# Reshaping a minibinder against an MTTase N-terminal domain

The target was the MTTase N-terminal domain of tRNA-2-methylthio-N(6)-dimethylallyladenosine synthase from Thermosynechococcus vestitus.

Target sequence: RRYYITTFGCQMNKADSERMAGILEAMGLELAAEPDEADVLLYNTCTIRDNAEQKLYSYLGRQAKRKHQDPNLTLIVAGCVAQQEGEQLLRRVPEVDLVMGPQYANRLGELLEQVWN

Starting minibinder sequence: DIFARPKLSVKKEFSQYPDVEEHYIFMRKGNKIYLIVIVHYRDKNGNPRESSVTFVYDEKKKEITFLSKN

Folding the sequences together gives this model.
Amino acid sequence: RRYYITTFGCQMNKADSERMAGILEAMGLELAAEPDEADVLLYNTCTIRDNAEQKLYSYLGRQAKRKHQDPNLTLIVAGCVAQQEGEQLLRRVPEVDLVMGPQYANRLGELLEQVWN
Amino acid sequence: DIFARPKLSVKKEFSQYPDVEEHYIFMRKGNKIYLIVIVHYRDKNGNPRESSVTFVYDEKKKEITFLSKN
């Protein structure tokens, strides 16, 4: 399996994204060259500024459409927007598998195993 | 918020402790949405503790049930 992480916003989110990438690689996943080649897509969100929420939902809409043809795609939304939106994100985009706040990056592997099982 | 009552029940359960932090993880599996509430608190001796409480919402039945606590 391959992964891709799209990071929205600041340098603090980059550190969290690097930690999550390390966890995914420890699970045996490899970095995809681009989002459309990934089996695990993670959107790491910081703050909703300058239409960042609209961009997030636009990206999710594209990947939701792809997931209808590739049901093995795993979609994850992490970070502050995930914490703020909560279950509404899963209701608006049913194709998303996991929504988690920024402080739970270290649980990513455990949570992915639950999604897949 | 379909999980408002579960969130309040967790807040009430831990209301005796100072410095309580609650964080939410949501997971979808088919027609079920799971809420995992991660609670960080200090016990009466001041030691940091973590507990998790899980609820599941069945979208077809429109029902929420308690699943587990650790």

All structures and binding effects described here were computed, and experiments would be needed to confirm them.

## The first strand and its neighbors

The first step combined Asp1→Glu and Met27→Arg in the binder. Asp1, in a loop, lay near the like-charged target Glu87, while Met27, on the first strand, rested against target Leu98, Gln114 and Val115. Predicted binding was weaker, so the starting design remained the template, the best design so far. Glu1 preserved the charge conflict, and Arg27 lost Leu98, perhaps because a charged group suits that nonpolar neighbor poorly.

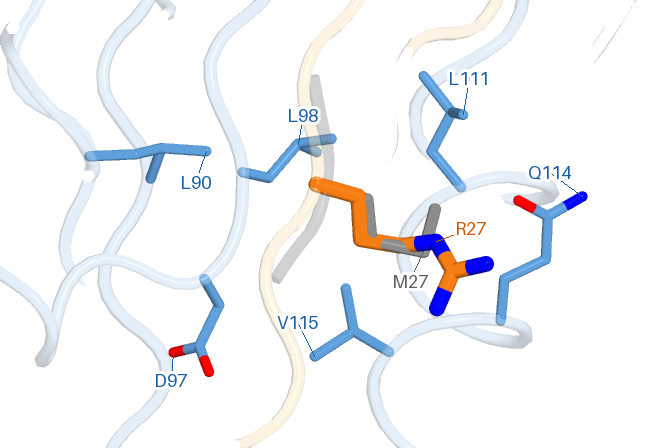
Met27→Arg near target Leu98, Gln114 and Val115, with the old side chain gray, the new one orange and target residues blue. Here and below, any dashes link polar atoms that lie close in one sampled model; the text follows the consensus of the predictions, so the two can differ.

Next came Ile25→Leu and Ile38→Val. Ile25 touched target Met100, Tyr104 and Leu111, and Ile38 reached Tyr104 from the second strand. The pair scored level with the template and was not kept. Both replacements retained those contacts, suggesting tolerance for modest changes in aliphatic shape.

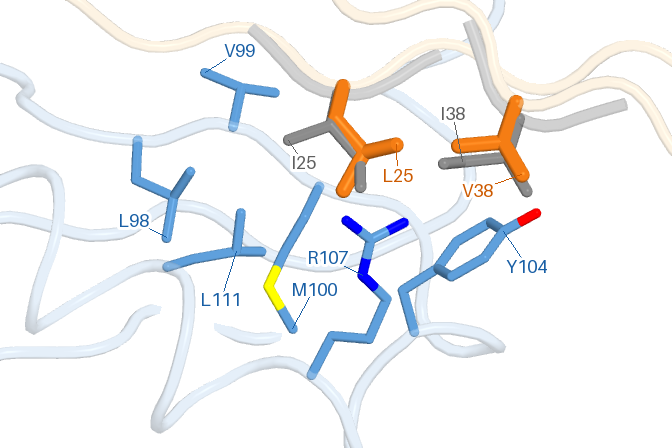
Ile25→Leu and Ile38→Val beside target Met100, Tyr104 and Leu111.

His23→Phe was then paired with Met27→Ile. His23 lay against target Gln103 and Tyr104 and hydrogen-bonded to both; Met27 touched target Leu98, Gln114 and Val115. Predicted binding was stronger, and this became the template. Phe23 kept the packing without the hydrogen bonds, Ile27 touched Leu98 and Gln114, and the backbones of binder Glu22 and Tyr24 gained bonds to target Gln83. Isoleucine's preference for strands may have helped, although this step could not separate the mutations.

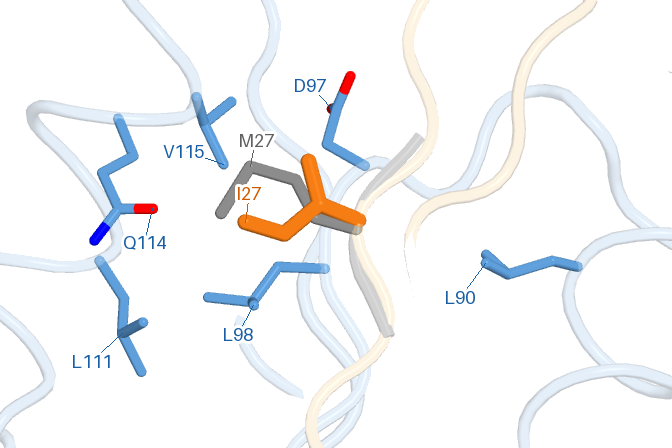
Met27→Ile among target Leu98, Leu111, Gln114 and Val115.

## Around target Gln83, Glu87 and Leu90

Tyr24→Gln and Ile33→Met altered residues that leaned on target Gln83 and Leu90, respectively. The design scored below the template. Met33 still reached Leu90, but Gln24 had no lasting contact, and both backbone bonds to Gln83 disappeared. Removing the aromatic ring plausibly loosened this end of the strand.

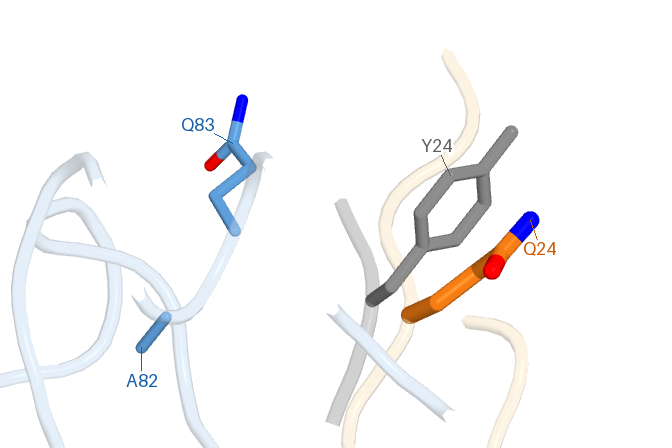
Tyr24→Gln next to target Ala82 and Gln83.

Phe26→Tyr added a hydroxyl to a ring lying against target Gly86, Glu87 and Val99, at a position whose backbone paired with Val99. Predicted binding was essentially unchanged, and phenylalanine stayed. Tyr26 held those contacts and added target Leu90, while binder Glu22 and Tyr24 lost target Gln83. The gains and losses may have canceled.

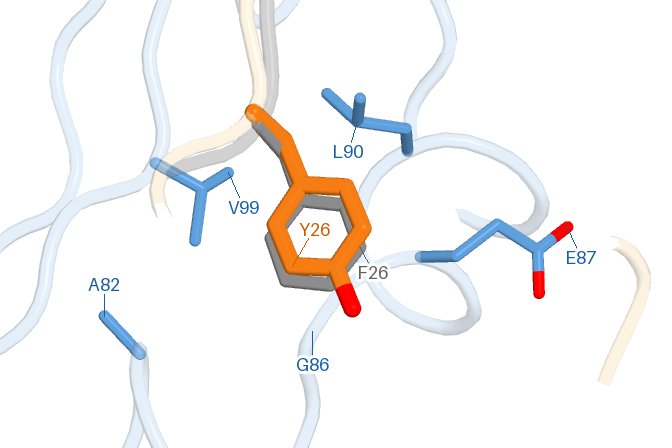
Phe26→Tyr among target Gly86, Glu87, Leu90 and Val99.

Asp1→Tyr removed the negative charge near target Glu87. It scored about even with the template and was set aside. Tyr1 only grazed Glu87, and binder Lys7 formed a salt bridge to that glutamate, but binder Arg28 lost its hold on target Leu90. Relieving repulsion at a potentially mobile chain end apparently offered little net benefit.

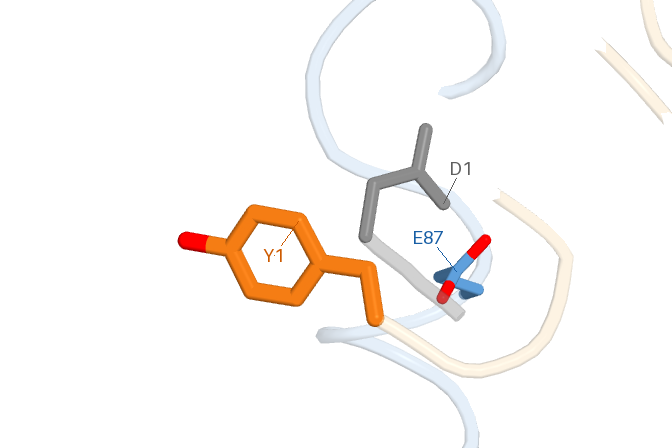
Asp1→Tyr beside target Glu87.

## The surface beside target Tyr104

Ile25→Met changed the side chain touching target Met100, Tyr104 and Leu111. Weaker predicted binding followed. Met25 reached the same residues, so its own contacts did not explain the drop. Methionine's flexibility may have made it costlier to hold in place than isoleucine or leucine.

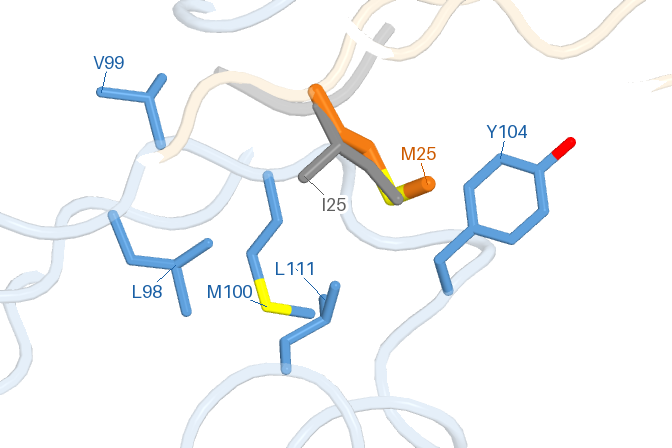
Ile25→Met among target Met100, Tyr104 and Leu111.

Another step joined Glu22→Leu with Ile38→Pro. The backbone of Glu22 had bonded to target Gln83, and Ile38 had rested on target Tyr104. This design scored slightly above the template and replaced it. Pro38 still met Tyr104, Leu22 only brushed Gln83, and binder Tyr24 lost its backbone bond there. These contacts left the small gain unexplained, particularly since proline usually suits strands poorly.

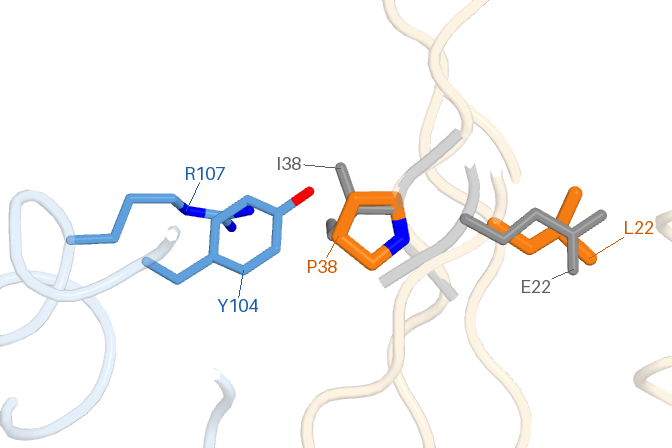
Ile38→Pro and Glu22→Leu, with target Tyr104 and Arg107.

## The aromatic pair at 23 and 24, and the N-terminal loop

Tyr24→Leu came with Phe55→Tyr. Tyr24 lay against target Gln83, whereas Phe55, on the third strand, had no persistent target contact. Predicted binding weakened. Leu24 merely skimmed target Gln83, Val99, Met100 and Gly101, and Tyr55 remained uninvolved. Leucine may have been a poor substitute for the broad ring, though an effect of Tyr55 on the fold remained possible.

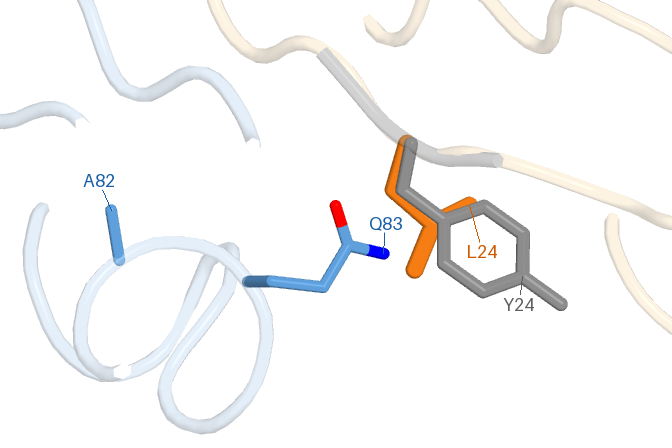
Tyr24→Leu near target Ala82 and Gln83.

Ile2→Val and Ile64→Val shortened a loop residue touching target Glu87 and a fourth-strand residue with no regular target partner. The result scored alongside the template, which was retained. Val2 still touched Glu87 and Val64 stayed out of the interface, so the missing carbons seemed dispensable.

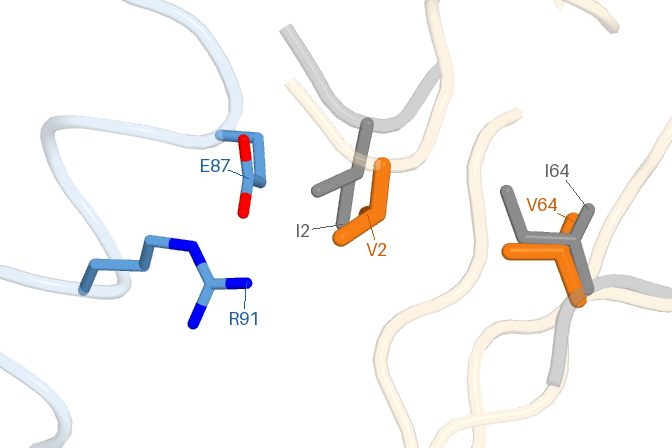
Ile2→Val and Ile64→Val, with target Glu87 and Arg91.

Ile2→Val was also tried with the reversion Phe23→His. Ile2 contacted target Glu87, and Phe23 target Gln103 and Tyr104. Predicted binding was probably weaker. His23 kept both partners and hydrogen-bonded to Gln103, but Val2 scarcely reached Glu87. A looser loop might account for this uncertain decline.

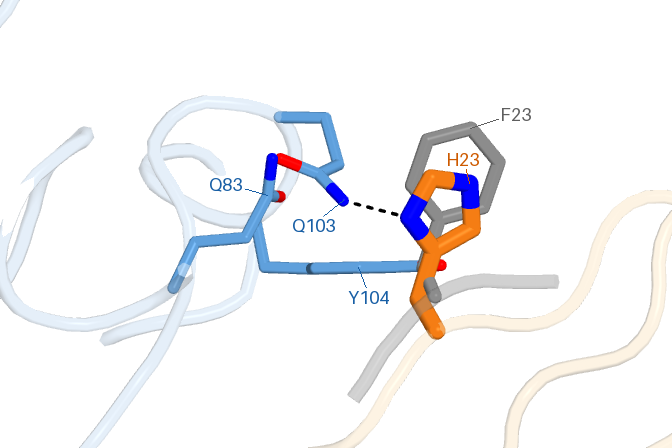
Phe23→His beside target Gln103 and Tyr104.

Phe23→His was then made alone, again changing the ring against target Gln103 and Tyr104. It scored about the same as the template, and Phe23 stayed. Histidine preserved the packing and added the bond to Gln103. Either ring therefore seemed adequate, hinting that Met27→Ile had supplied the earlier gain, although the template had since changed.

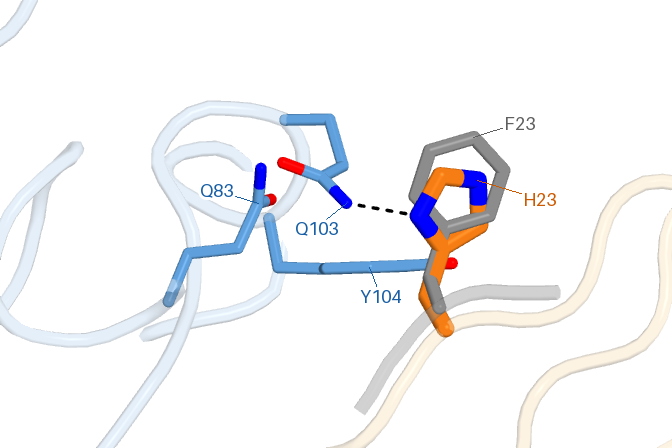
Phe23→His with target Gln83, Gln103 and Tyr104.

Combining Ile2→Val with Tyr24→Leu altered the contacts with target Glu87 and Gln83, respectively. The variant scored below the template. Val2 held on to Glu87, while Leu24 left Gln83 and formed a backbone bond with target Gly101. Since Val2 had been tolerated alongside Val64, losing tyrosine was the likelier cause.

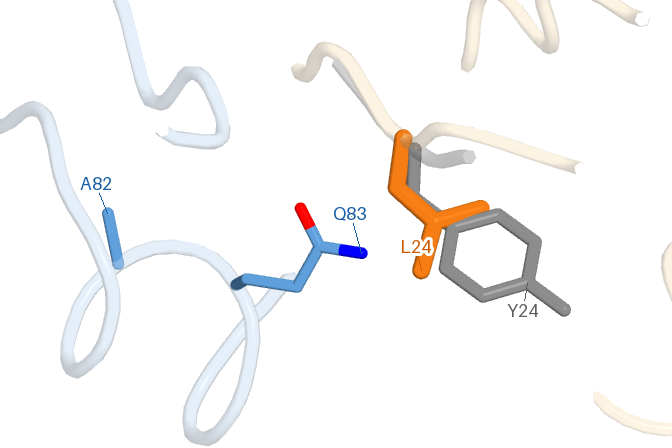
Tyr24→Leu alongside target Ala82 and Gln83.

## The second strand

Ile33→Lys and His40→Leu replaced a nonpolar partner of target Leu90 and a hydrogen-bond partner of target Tyr104. Binding was predicted to be weaker. Lys33 left Leu90 and hardly reached target Glu87, while Leu40 made no stable contact. Either could have hurt: lysine brings charge to a nonpolar contact, and leucine's side chain cannot hydrogen-bond.

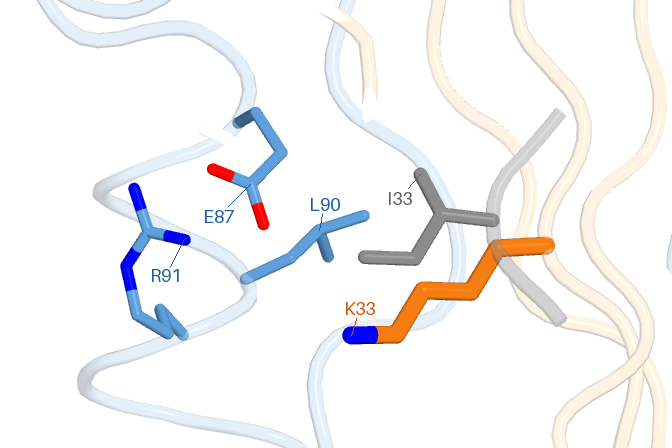
Ile33→Lys near target Glu87, Leu90 and Arg91.

His40→Met and Glu59→Gln changed that same partner of target Tyr104 and a loop residue outside the interface. The design probably scored below the template. Neither new residue engaged the target consistently. As with leucine, the missing histidine hydrogen bond was a plausible cause, but it was not tested in isolation.

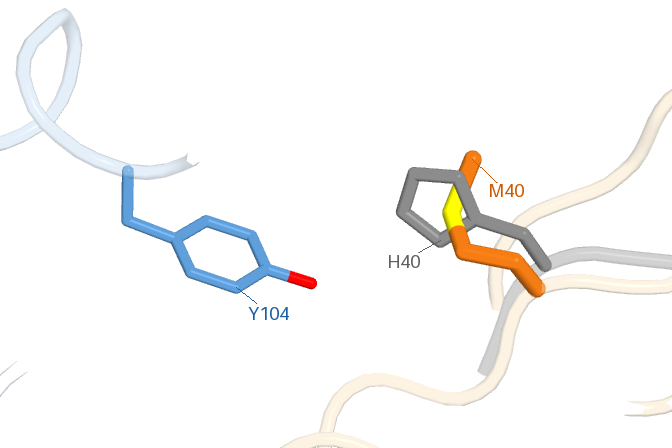
His40→Met beside target Tyr104.

## The middle of the first strand

Tyr24→Met and Phe26→Arg replaced two rings, one against target Gln83 and the other against target Gly86, Glu87, Leu90 and Val99. Predicted binding came out weaker. Met24 only brushed Val99. Arg26 kept the backbone pairing but lost Glu87, forming no salt bridge despite their opposite charges. Flat aromatic surfaces seemed to suit this region better than flexible chains.

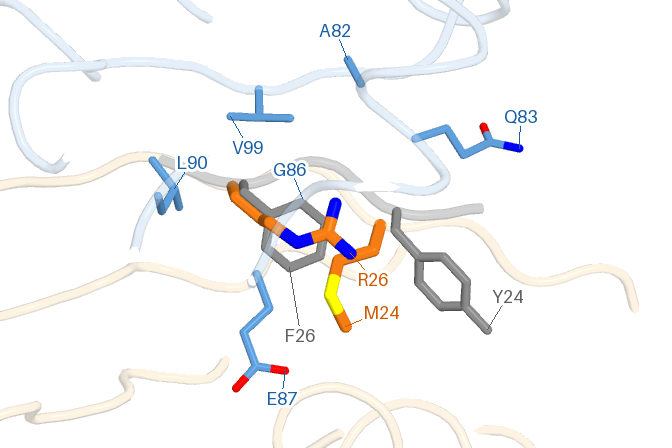
Phe26→Arg and Tyr24→Met near target Gln83, Gly86, Glu87 and Val99.

Ile25→Tyr was made with Pro38→Leu. Both original residues touched target Tyr104, and Ile25 also met target Met100 and Leu111. The pair scored below the template. Tyr25 kept Met100 and Leu111 and hydrogen-bonded to target Gln114, while Leu38 shifted to target Arg107. Both had left Tyr104, which may have cost more than the new bond returned.

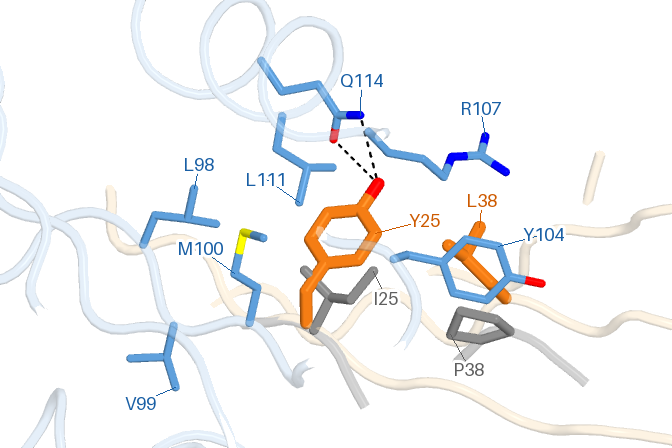
Ile25→Tyr and Pro38→Leu among target Met100, Tyr104, Arg107, Leu111 and Gln114.

Phe26→Trp enlarged the ring facing target Gly86, Glu87, Leu90 and Val99. Predicted binding was stronger, and the mutation was kept. Trp26 gave up Leu90 but held the other contacts, reached target Ala82 and hydrogen-bonded to its backbone. The indole's wider surface and NH donor likely explained the gain.

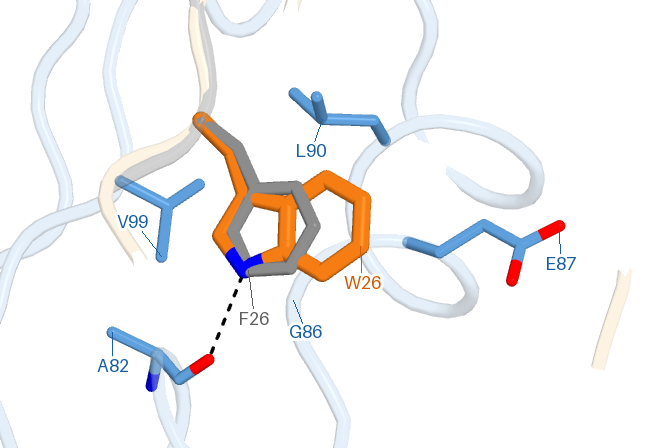
Phe26→Trp among target Ala82, Gly86, Glu87, Leu90 and Val99.

## The whole interface

The best design carried Glu22→Leu, His23→Phe, Phe26→Trp, Met27→Ile and Ile38→Pro. It scored far above the start, and its interface was predicted with confidence.

Final sequence: DIFARPKLSVKKEFSQYPDVELFYIWIRKGNKIYLIVPVHYRDKNGNPRESSVTFVYDEKKKEITFLSKN

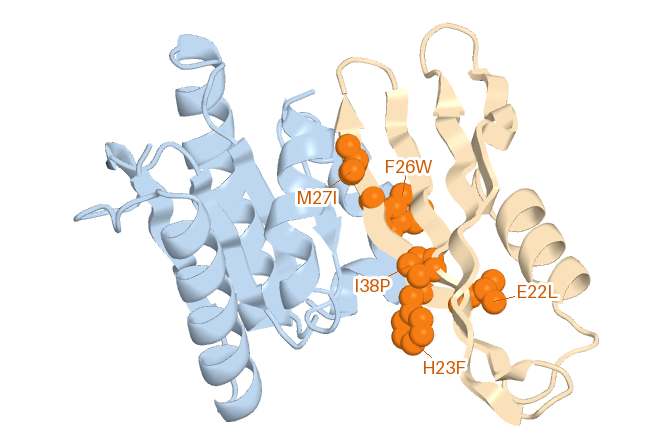
The final complex, with the target pale blue, the binder pale orange and side chains that differ from the start as orange spheres.

The predictions favored a binder strand anchored by backbone bonds from positions 26 and 28 to target Val99 and Asp97. Tryptophan at 26 had the clearest support. Position 25 preferred isoleucine or leucine near target Tyr104 and Leu111, and position 23 accepted phenylalanine or histidine. Evidence from paired mutations also favored tyrosine at 24, isoleucine at 27, a nonpolar residue at 33, a compact one at 38 and a hydrogen-bonding histidine at 40.

The predictions argued against methionine at 25. Less directly, they discouraged tyrosine there, losing the ring at 24, and positive charge at 26, 27 or 33. Removing the charge conflict at position 1 made little difference; the better-scoring designs came from changes along the strands.